Client: The target is avian phospholipase A2: MRNLLLAVLLACGNVLQLERMIRAATGRSALLSYSWYGCFCGIGGSGTPVDATDRCCQAHDCCYRRLREGGCSPLITPYRFSSSHGHSACSEYGPGSGSSTGPAPTCLCDTAVASCFASALRSYNNSYRFYLKLKCQGSKLQC
The starting minibinder is: QSFLDEIDVSHFSDNQKRIFRRFKRAYERLGSFPEAAQELLEEVKDDDEDDLVFVMAFIIVAYELYLASQ

Modelled complex:
């Protein structure tokens, strides 16, 4: 484990949970496979998604935007989940579950993208893994 | 005065400090976080996995600091 990776994990706890969830669903490291993919996977995005995998990321970005508009800070809001046979289930208990019994909204965004990535694996295109962002011309994220 | 000054490099290896300086110079020249990150990623994408992992983790952390500075 490299020291910078540990510092990232400590500073962005939900990134570790999202990484575990994506790895359970796809067998791939999210950091290596999905952190710069296409126009919407990773840092903020614009333009037109390049394929099904990129559309998963666009939807996830929109999911997070709805949470931020509702006053949530999804990157720092912890949650609990369990995985079985590549499927993840958000806990009804623990941090981020809100005032009612129910899964944390951030966790729901994350399970959706992990499932979406798994469904799109057959069309995953390695030539988009380090996509040239200049090709992502157009409007910012549309939801 | 920039989000780059908030990045603590005191524990970076010599190679990691070199990577940071390359990003800093690219960002100062280009004025664009995505373009500077793209240049850095293109330099390392075919290197060993350890350098690639460091660069991608660095970009994530730096981006959060960048967004906080806007």
């Amino acid at each position: 484990m490299r020291n910078l990776l540990l510092a990232v994990l400590l500073a962005c706890g939900n990134v570790l949970q999202l990484e575990r969830m994506i790895r359970a669903a796809t067998g791939r490291s999210a950091l290596l496979s999905y952190s710069w993919y296409g126009c919407f996977c990773g840092i903020g995005g614009s333009g037109t998604p390049v394929d099904a995998t990129d559309r998963c990321c666009q939807a996830h970005d929109c999911c997070y935007r709805r949470l931020r508009e509702g006053g949530c800070s999804p990157l720092i809001t912890p949650y609990r989940f369990s995985s079985s046979h590549g499927h993840s289930a958000c806990s009804e208990y623990g941090p981020g579950s809100g005032s009612s019994t129910g899964p944390a909204p951030t966790c729901l965004c994350d399970t959706a993208v992990a499932s979406c990535f798994a469904s799109a694996l057959r069309s995953y295109n390695n030539s988009y893994r380090f996509y040239l962002k200049l090709k992502c011309q157009g409007s910012k994220l549309q939801c | 005065q920039s989000f780059l000054d908030e990045i603590d490099v005191s524990h970076f290896s010599d190679n990691q400090k070199r990577i940071f300086r390359r990003f800093k110079r690219a960002y100062e020249r280009l004025g664009s976080f995505p373009e500077a990150a793209q240049e850095l990623l293109e330099e390392v994408k075919d290197d060993d996995e350890d350098d690639l992992v460091f660069v991608m983790a660095f970009i994530i952390v730096a981006y959060e600091l960048y967004l906080a500075s806007q």

Consultant: Every structure and outcome here is computed from models of the complex, not measured.

Client: What about the binder mutant p.Ala37Tyr, p.Gln38Val, p.Met56His?

Consultant: Ala37 and Gln38 touch target Trp36, Gln38 also hydrogen-bonding there, while Met56 meets target Leu31, Leu32 and Phe130. The mutant is inferior by the score, with no reliable pose. Lost hydrogen bonds or a polar histidine among hydrophobic residues could be responsible.

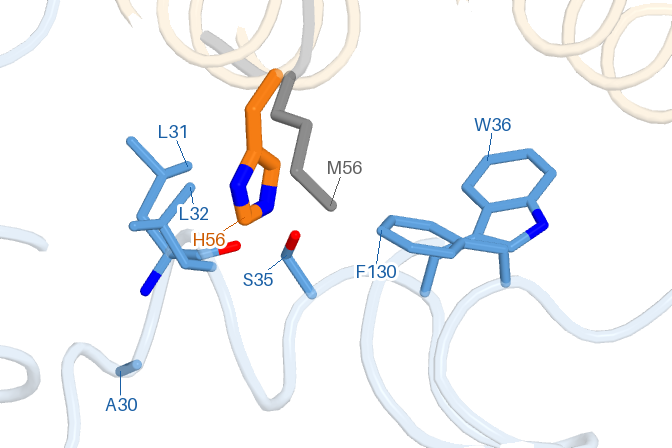
p.Met56His overlaid on the earlier pose near target Leu31, Leu32 and Phe130, with the old side chain gray, the new orange and the target blue. Dashes in these pictures mark polar contacts in a single prediction; the text follows the consensus of the predictions, so the two can differ.

Client: And p.Glu6Lys, p.Glu43Tyr, p.Val55Ala, p.Met56Ala?

Consultant: Only Met56 has steady contacts, on that hydrophobic patch. The score is about level, so the starting design stays. The binder shifts: Ala56 meets target Leu31 and Trp36, and Glu64 forms a salt bridge with target Arg68, perhaps offsetting Ala37 and Gln38 leaving that tryptophan.

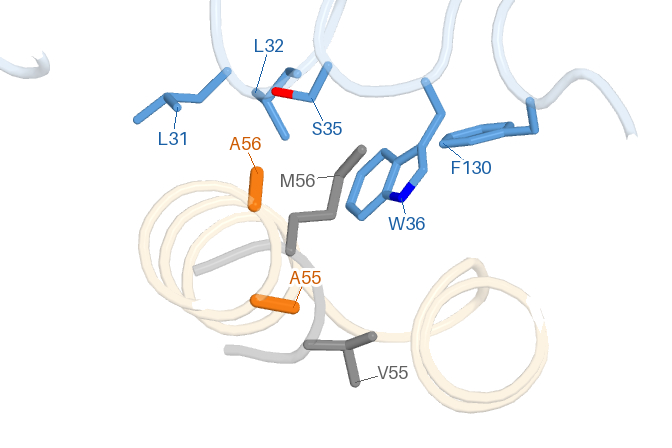
p.Met56Ala and p.Val55Ala beside target Leu31 and Trp36.

Client: What of p.Leu41Gly with p.Glu49Asp?

Consultant: Leu41 rests on target Trp36 and Phe130, Glu49 on target Leu32. This pair is inferior by the score and yields no trustworthy pose. Both side chains shrink, possibly costing packing, but their effects cannot be separated.

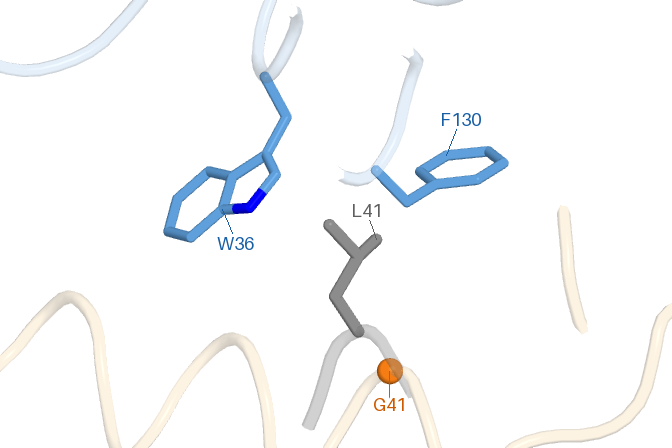
p.Leu41Gly overlaid on the earlier pose near target Trp36 and Phe130.

Client: How about p.Gln16Glu, p.Pro34Glu, p.Ala68Gln?

Consultant: Pro34 grazes target Trp36 and Ile43; the others lack steady contacts. Superior by the score, this becomes the running best. Glu34 also brushes target Gly44 and Gly45, and Tyr63 settles against that Gly44, but such light contacts hardly explain the gain.

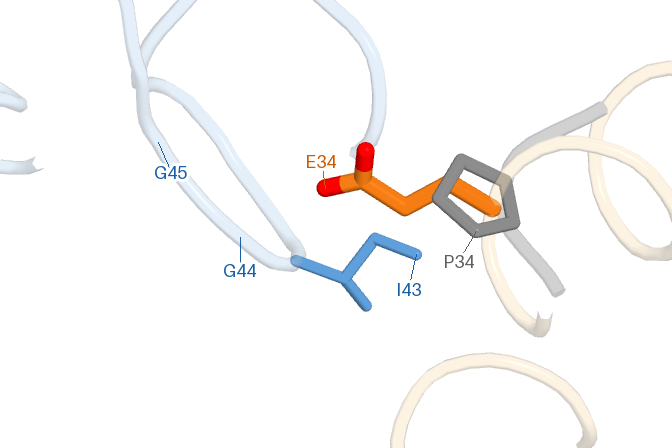
p.Pro34Glu beside target Ile43, Gly44 and Gly45.

Client: Then p.Met56Ala with p.Ile60Leu?

Consultant: Met56 lies on target Leu31 and Phe130, while Ile60 only skims target Leu31, Ser35 and Ile43. The mutant is far superior by the score and is carried forward. In a shifted pose, Ala56 meets target Leu31 and Trp36, Leu60 reaches target Val15 and Leu75, and Glu64 gains target Ser73 and Pro74. The small alanine may let the helix sit where leucine fits, though it brought no gain in its earlier combination.

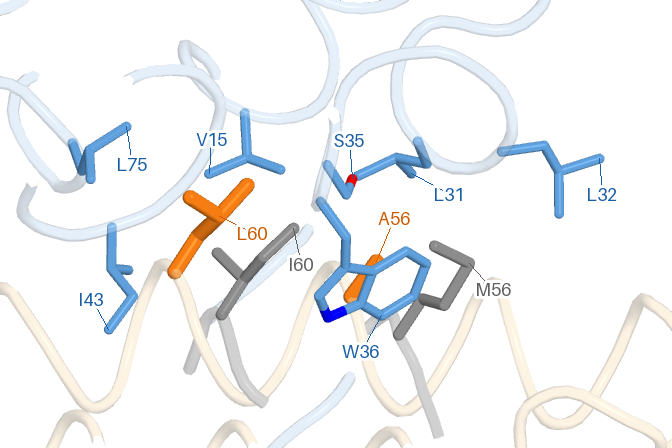
p.Met56Ala and p.Ile60Leu among target Val15, Leu31, Trp36 and Leu75.

Client: And p.Phe12Ala, p.Asp51Glu, p.Leu52Phe, p.Val53Ala?

Consultant: Leu52 and Val53 touch target Leu32, Leu52 also reaching target Trp36; the other two make no lasting contact. By the score this is superior, and all four mutations stay. Phe52 spans target Leu32 and Phe130, and Ala53 moves to target Leu31. A broad ring beside a small neighbor plausibly suits this patch, though no mutation is isolated.

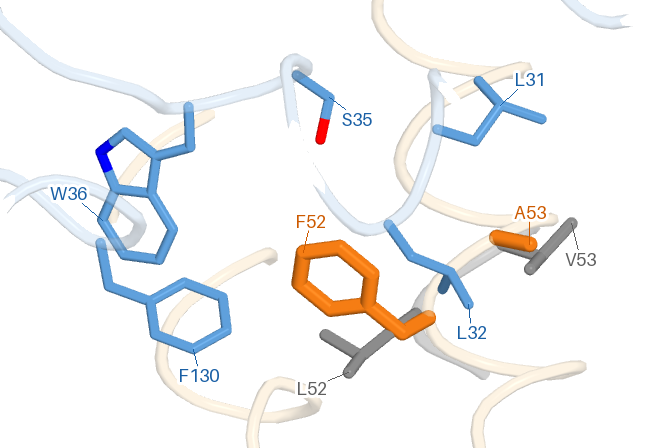
p.Leu52Phe and p.Val53Ala near target Leu31, Leu32 and Phe130.

Client: What about p.Phe52Val with p.Leu60Val?

Consultant: Phe52 covers target Leu32 and Phe130; Leu60 contacts target Val15 and Leu75. The result is far inferior by the score, without a dependable pose. Valine is probably too short for one or both sites, and it favors helices less.

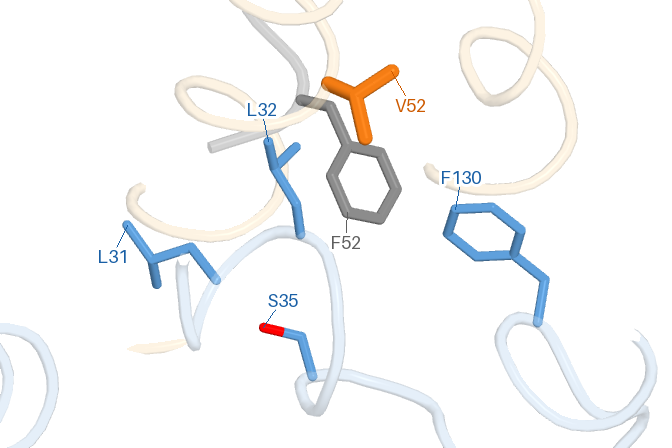
p.Phe52Val near target Leu31, Leu32 and Phe130.

Client: And p.Glu49Ala with p.Ala57Val?

Consultant: Glu49 leans on target Leu32, Ala57 on target Leu31. This mutant is far inferior by the score, and its placement is uncertain. Branched valine may crowd a tight spot, or alanine may lack glutamate's reach.

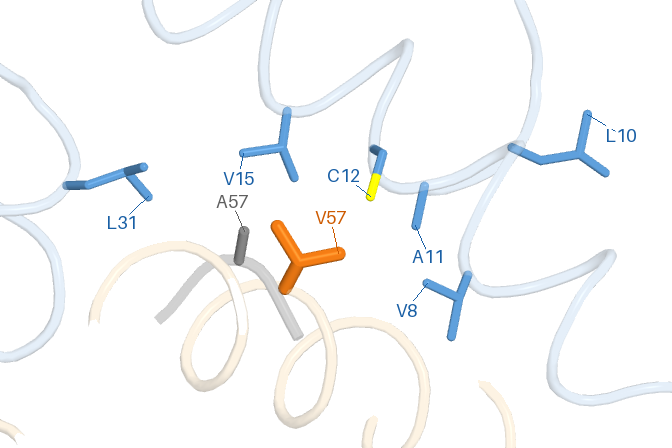
p.Ala57Val near target Leu10, Val15 and Leu31.

Client: How do p.Val9Phe, p.Ala53Asn and p.Tyr63Ser fare?

Consultant: Val9 touches target Leu6, and Ala53 target Leu31. Tyr63 lies against target Ile43 and hydrogen-bonds to the target's Gly44 backbone. Together they are far inferior by the score, with no convincing pose. Added bulk, a polar amide against leucine, or the missing tyrosine ring could each contribute.

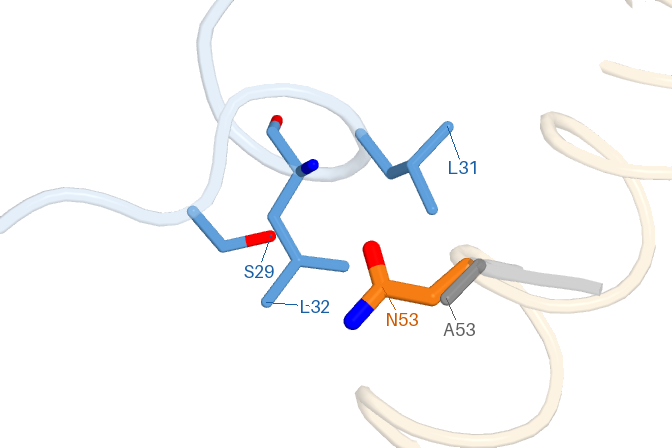
p.Ala53Asn overlaid on the earlier pose near target Leu31 and Leu32.

Client: What of p.Ala26Ile with p.Leu41Gly?

Consultant: Ala26 has no steady target contact; Leu41 sits on target Trp36. The pair is superior by the score and becomes the running best. Ile26 stays off the interface and Gly41 only grazes the target, while Phe52 picks up target Trp36 and Gln38 packs against target Phe130. Neighbors apparently compensate for the leucine here, so the earlier loss with this glycine may reflect its partner mutation or that design's pose.

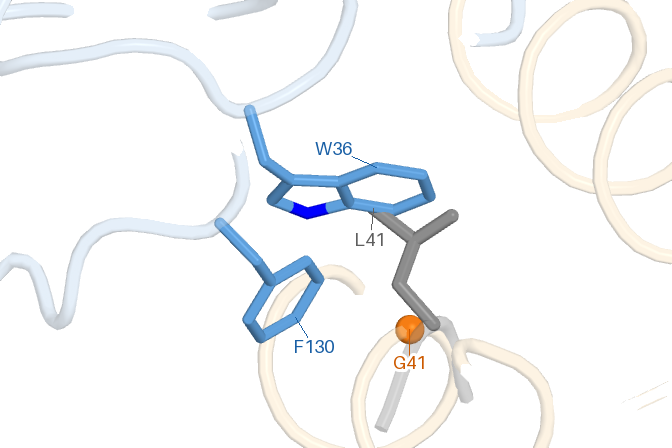
p.Leu41Gly beside target Trp36 and Phe130.

Client: Next, p.His11Lys with p.Ala12Phe?

Consultant: His11 brushes target Leu5, and Ala12 has no regular partner. By the score the mutant is far inferior, and no pose is credible. The old contacts offer little explanation.

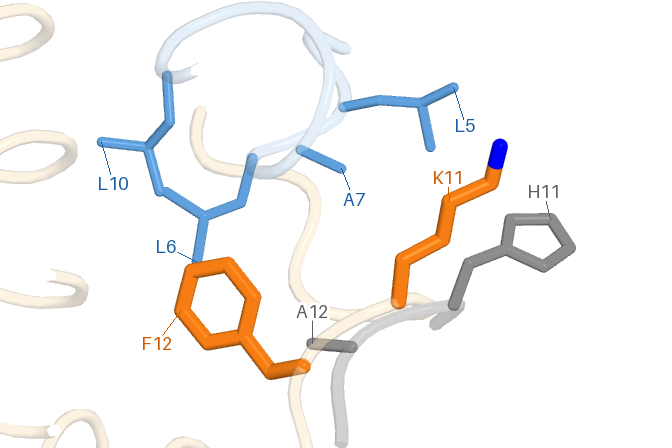
p.His11Lys and p.Ala12Phe overlaid on the earlier pose near target Leu5 and Leu6.

Client: And p.His11Lys with p.Arg18Glu?

Consultant: His11 again starts by brushing target Leu5; Arg18 holds no steady contact. The score is essentially unchanged, and the running best stands. Lys11 packs on target Leu5, and Glu18 stays off the interface. Lysine seems tolerated, pointing to Phe12 in the previous loss, although the starting design accommodated it.

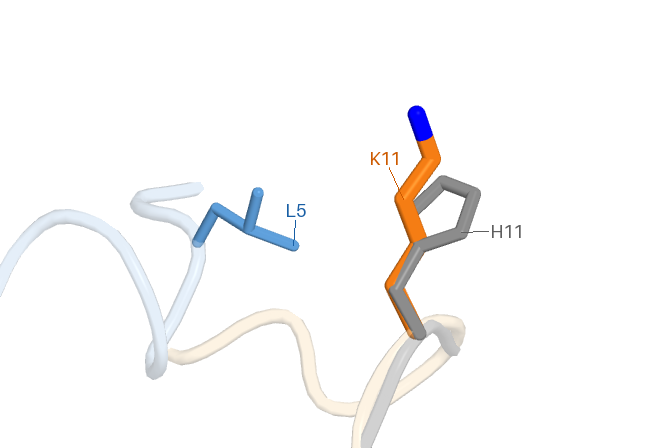
p.His11Lys beside target Leu5.

Client: What about p.Glu6Asp, p.Ile7Lys, p.Val9Lys, p.Ala56His?

Consultant: Glu6 pairs backbone to backbone with target Leu4, Ile7 and Val9 touch target Leu6, and Ala56 meets target Leu31 and Trp36. This set is far inferior by the score, lacking a reliable pose. Charged lysines probably suit that leucine poorly, and both mutants with His56 lose, though neither isolates it.

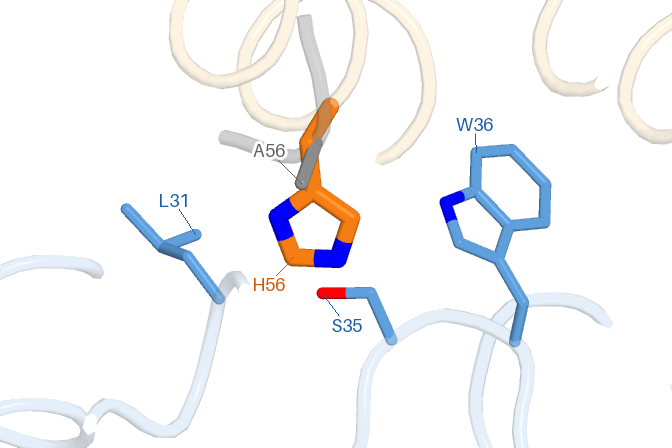
p.Ala56His near target Leu31, Ser35 and Trp36.

Client: Then p.Phe54Asn with p.Glu64Val?

Consultant: Phe54 covers target Leu6 and Leu10. Glu64 forms a salt bridge with target Arg68, lines the target's Ser73 to Ile76 loop and hydrogen-bonds to its Leu75 backbone. The pair is far inferior by the score, with no settled pose. Likely either loss matters: asparagine offers little hydrophobic surface, and valine's side chain can make neither polar bond.

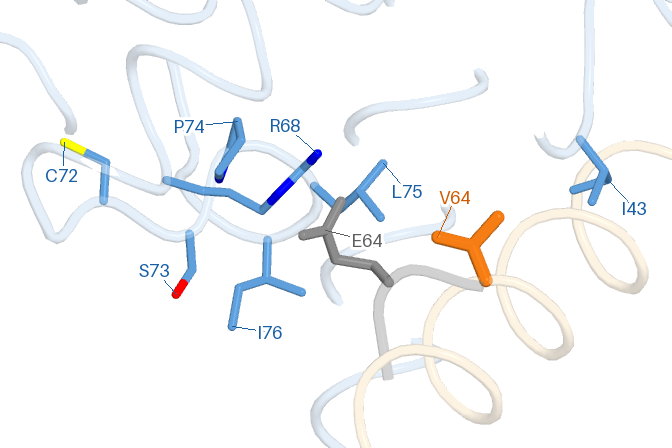
p.Glu64Val near target Arg68, Ser73 and Leu75.

Client: And p.Glu6Lys, p.Ala12Phe, p.Arg18Glu?

Consultant: Only Glu6 engages steadily, through its backbone bond to target Leu4. The mutant is far inferior by the score and cannot be placed with confidence. Lys6 and Glu18 each appeared in neutral mutants, so suspicion returns to Phe12, although Lys6 was tried before this backbone bond formed.

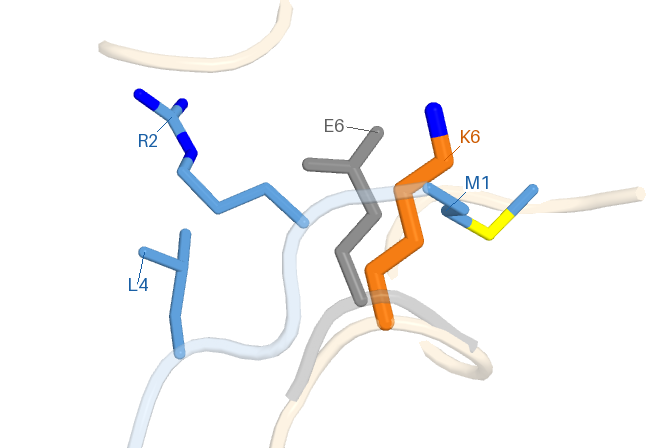
p.Glu6Lys overlaid on the earlier pose near target Met1, Arg2 and Leu4.

Client: How about p.Glu6Gly, p.Phe33His, p.Ala53Ser, p.Val61Pro?

Consultant: Glu6 bonds to the target's Leu4 backbone; Phe33, Ala53 and Val61 touch target Ile43, Leu31 and Leu9, respectively. Far inferior by the score, this gives no believable pose. Proline may disrupt the binder's third helix, while histidine and serine bring polarity to hydrophobic contacts.

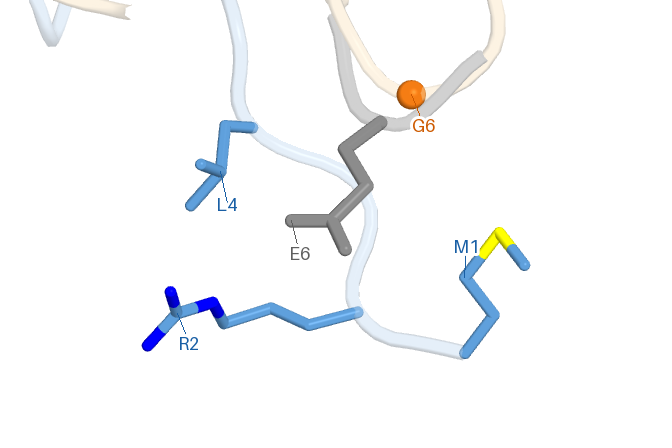
p.Glu6Gly overlaid on the earlier pose near target Met1, Arg2 and Leu4.

Client: And p.Gln38Glu, p.Glu49Asp, p.Glu64Asp?

Consultant: Gln38 touches target Phe130 and Leu132 and hydrogen-bonds to the target's Tyr131 backbone. Glu49 meets target Leu32, and Glu64 holds target Arg68 and the nearby loop. The mutant is far inferior by the score. Asp49 keeps its contact, and Asp64 keeps the salt bridge but loses target Pro74 and Ile76. Glu38 leaves target Phe130, its hydrogen bond moving to the target's Lys133 backbone, and Leu60 loses target Leu75. Charge alone seems insufficient; length and packing probably matter too.

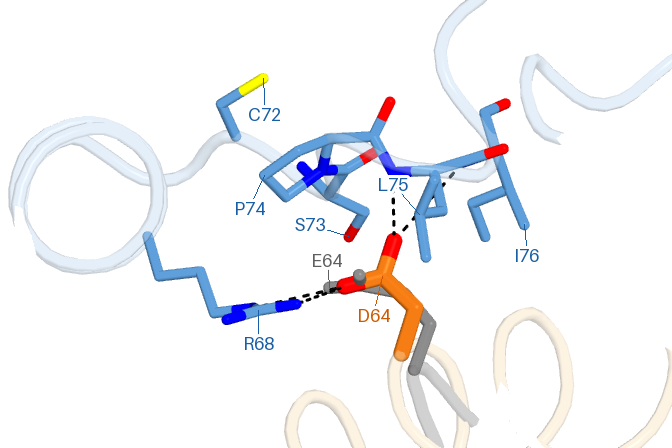
p.Glu64Asp near target Arg68, Pro74 and Ile76.

Client: Which design is best overall?

Consultant: The mutant that added p.Ala26Ile and p.Leu41Gly, far superior to the start by the score, with a confidently predicted interface. It also retains p.Phe12Ala, p.Gln16Glu, p.Pro34Glu, p.Asp51Glu, p.Leu52Phe, p.Val53Ala, p.Met56Ala, p.Ile60Leu and p.Ala68Gln.

Its sequence is: QSFLDEIDVSHASDNEKRIFRRFKRIYERLGSFEEAAQELGEEVKDDDEDEFAFVAAFILVAYELYLQSQ

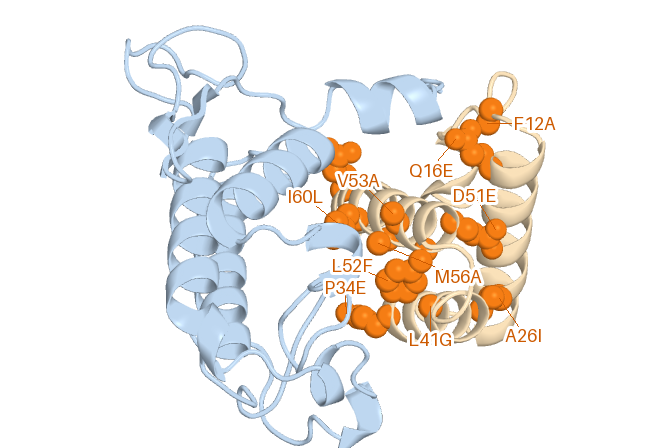
The final complex, with the target pale blue, the binder pale orange and side chains differing from the start as orange spheres.

Client: What does this target want from a binder?

Consultant: The predictions favor a largely hydrophobic third helix mixing large and small side chains: aromatic Phe52 on target Leu32 and Trp36, alanines at 53, 56 and 57 against target Leu31, and Leu60 reaching target Val15 and Leu75. Binder Ile7, Val9, Phe54 and Val61 cover the target's N-terminal leucines, while Phe33 and Tyr63 cover target Ile43. Among polar residues, they favor a long acidic side chain at binder position 64, for target Arg68 and the nearby loop, and glutamine at 38, beside target Phe130.

They disfavor polar residues on those hydrophobic contacts, shorter side chains at binder positions 49, 52, 60 and 64, proline within the helix, and restoring Phe12. Because the mutations came in groups, each single-position preference remains an inference.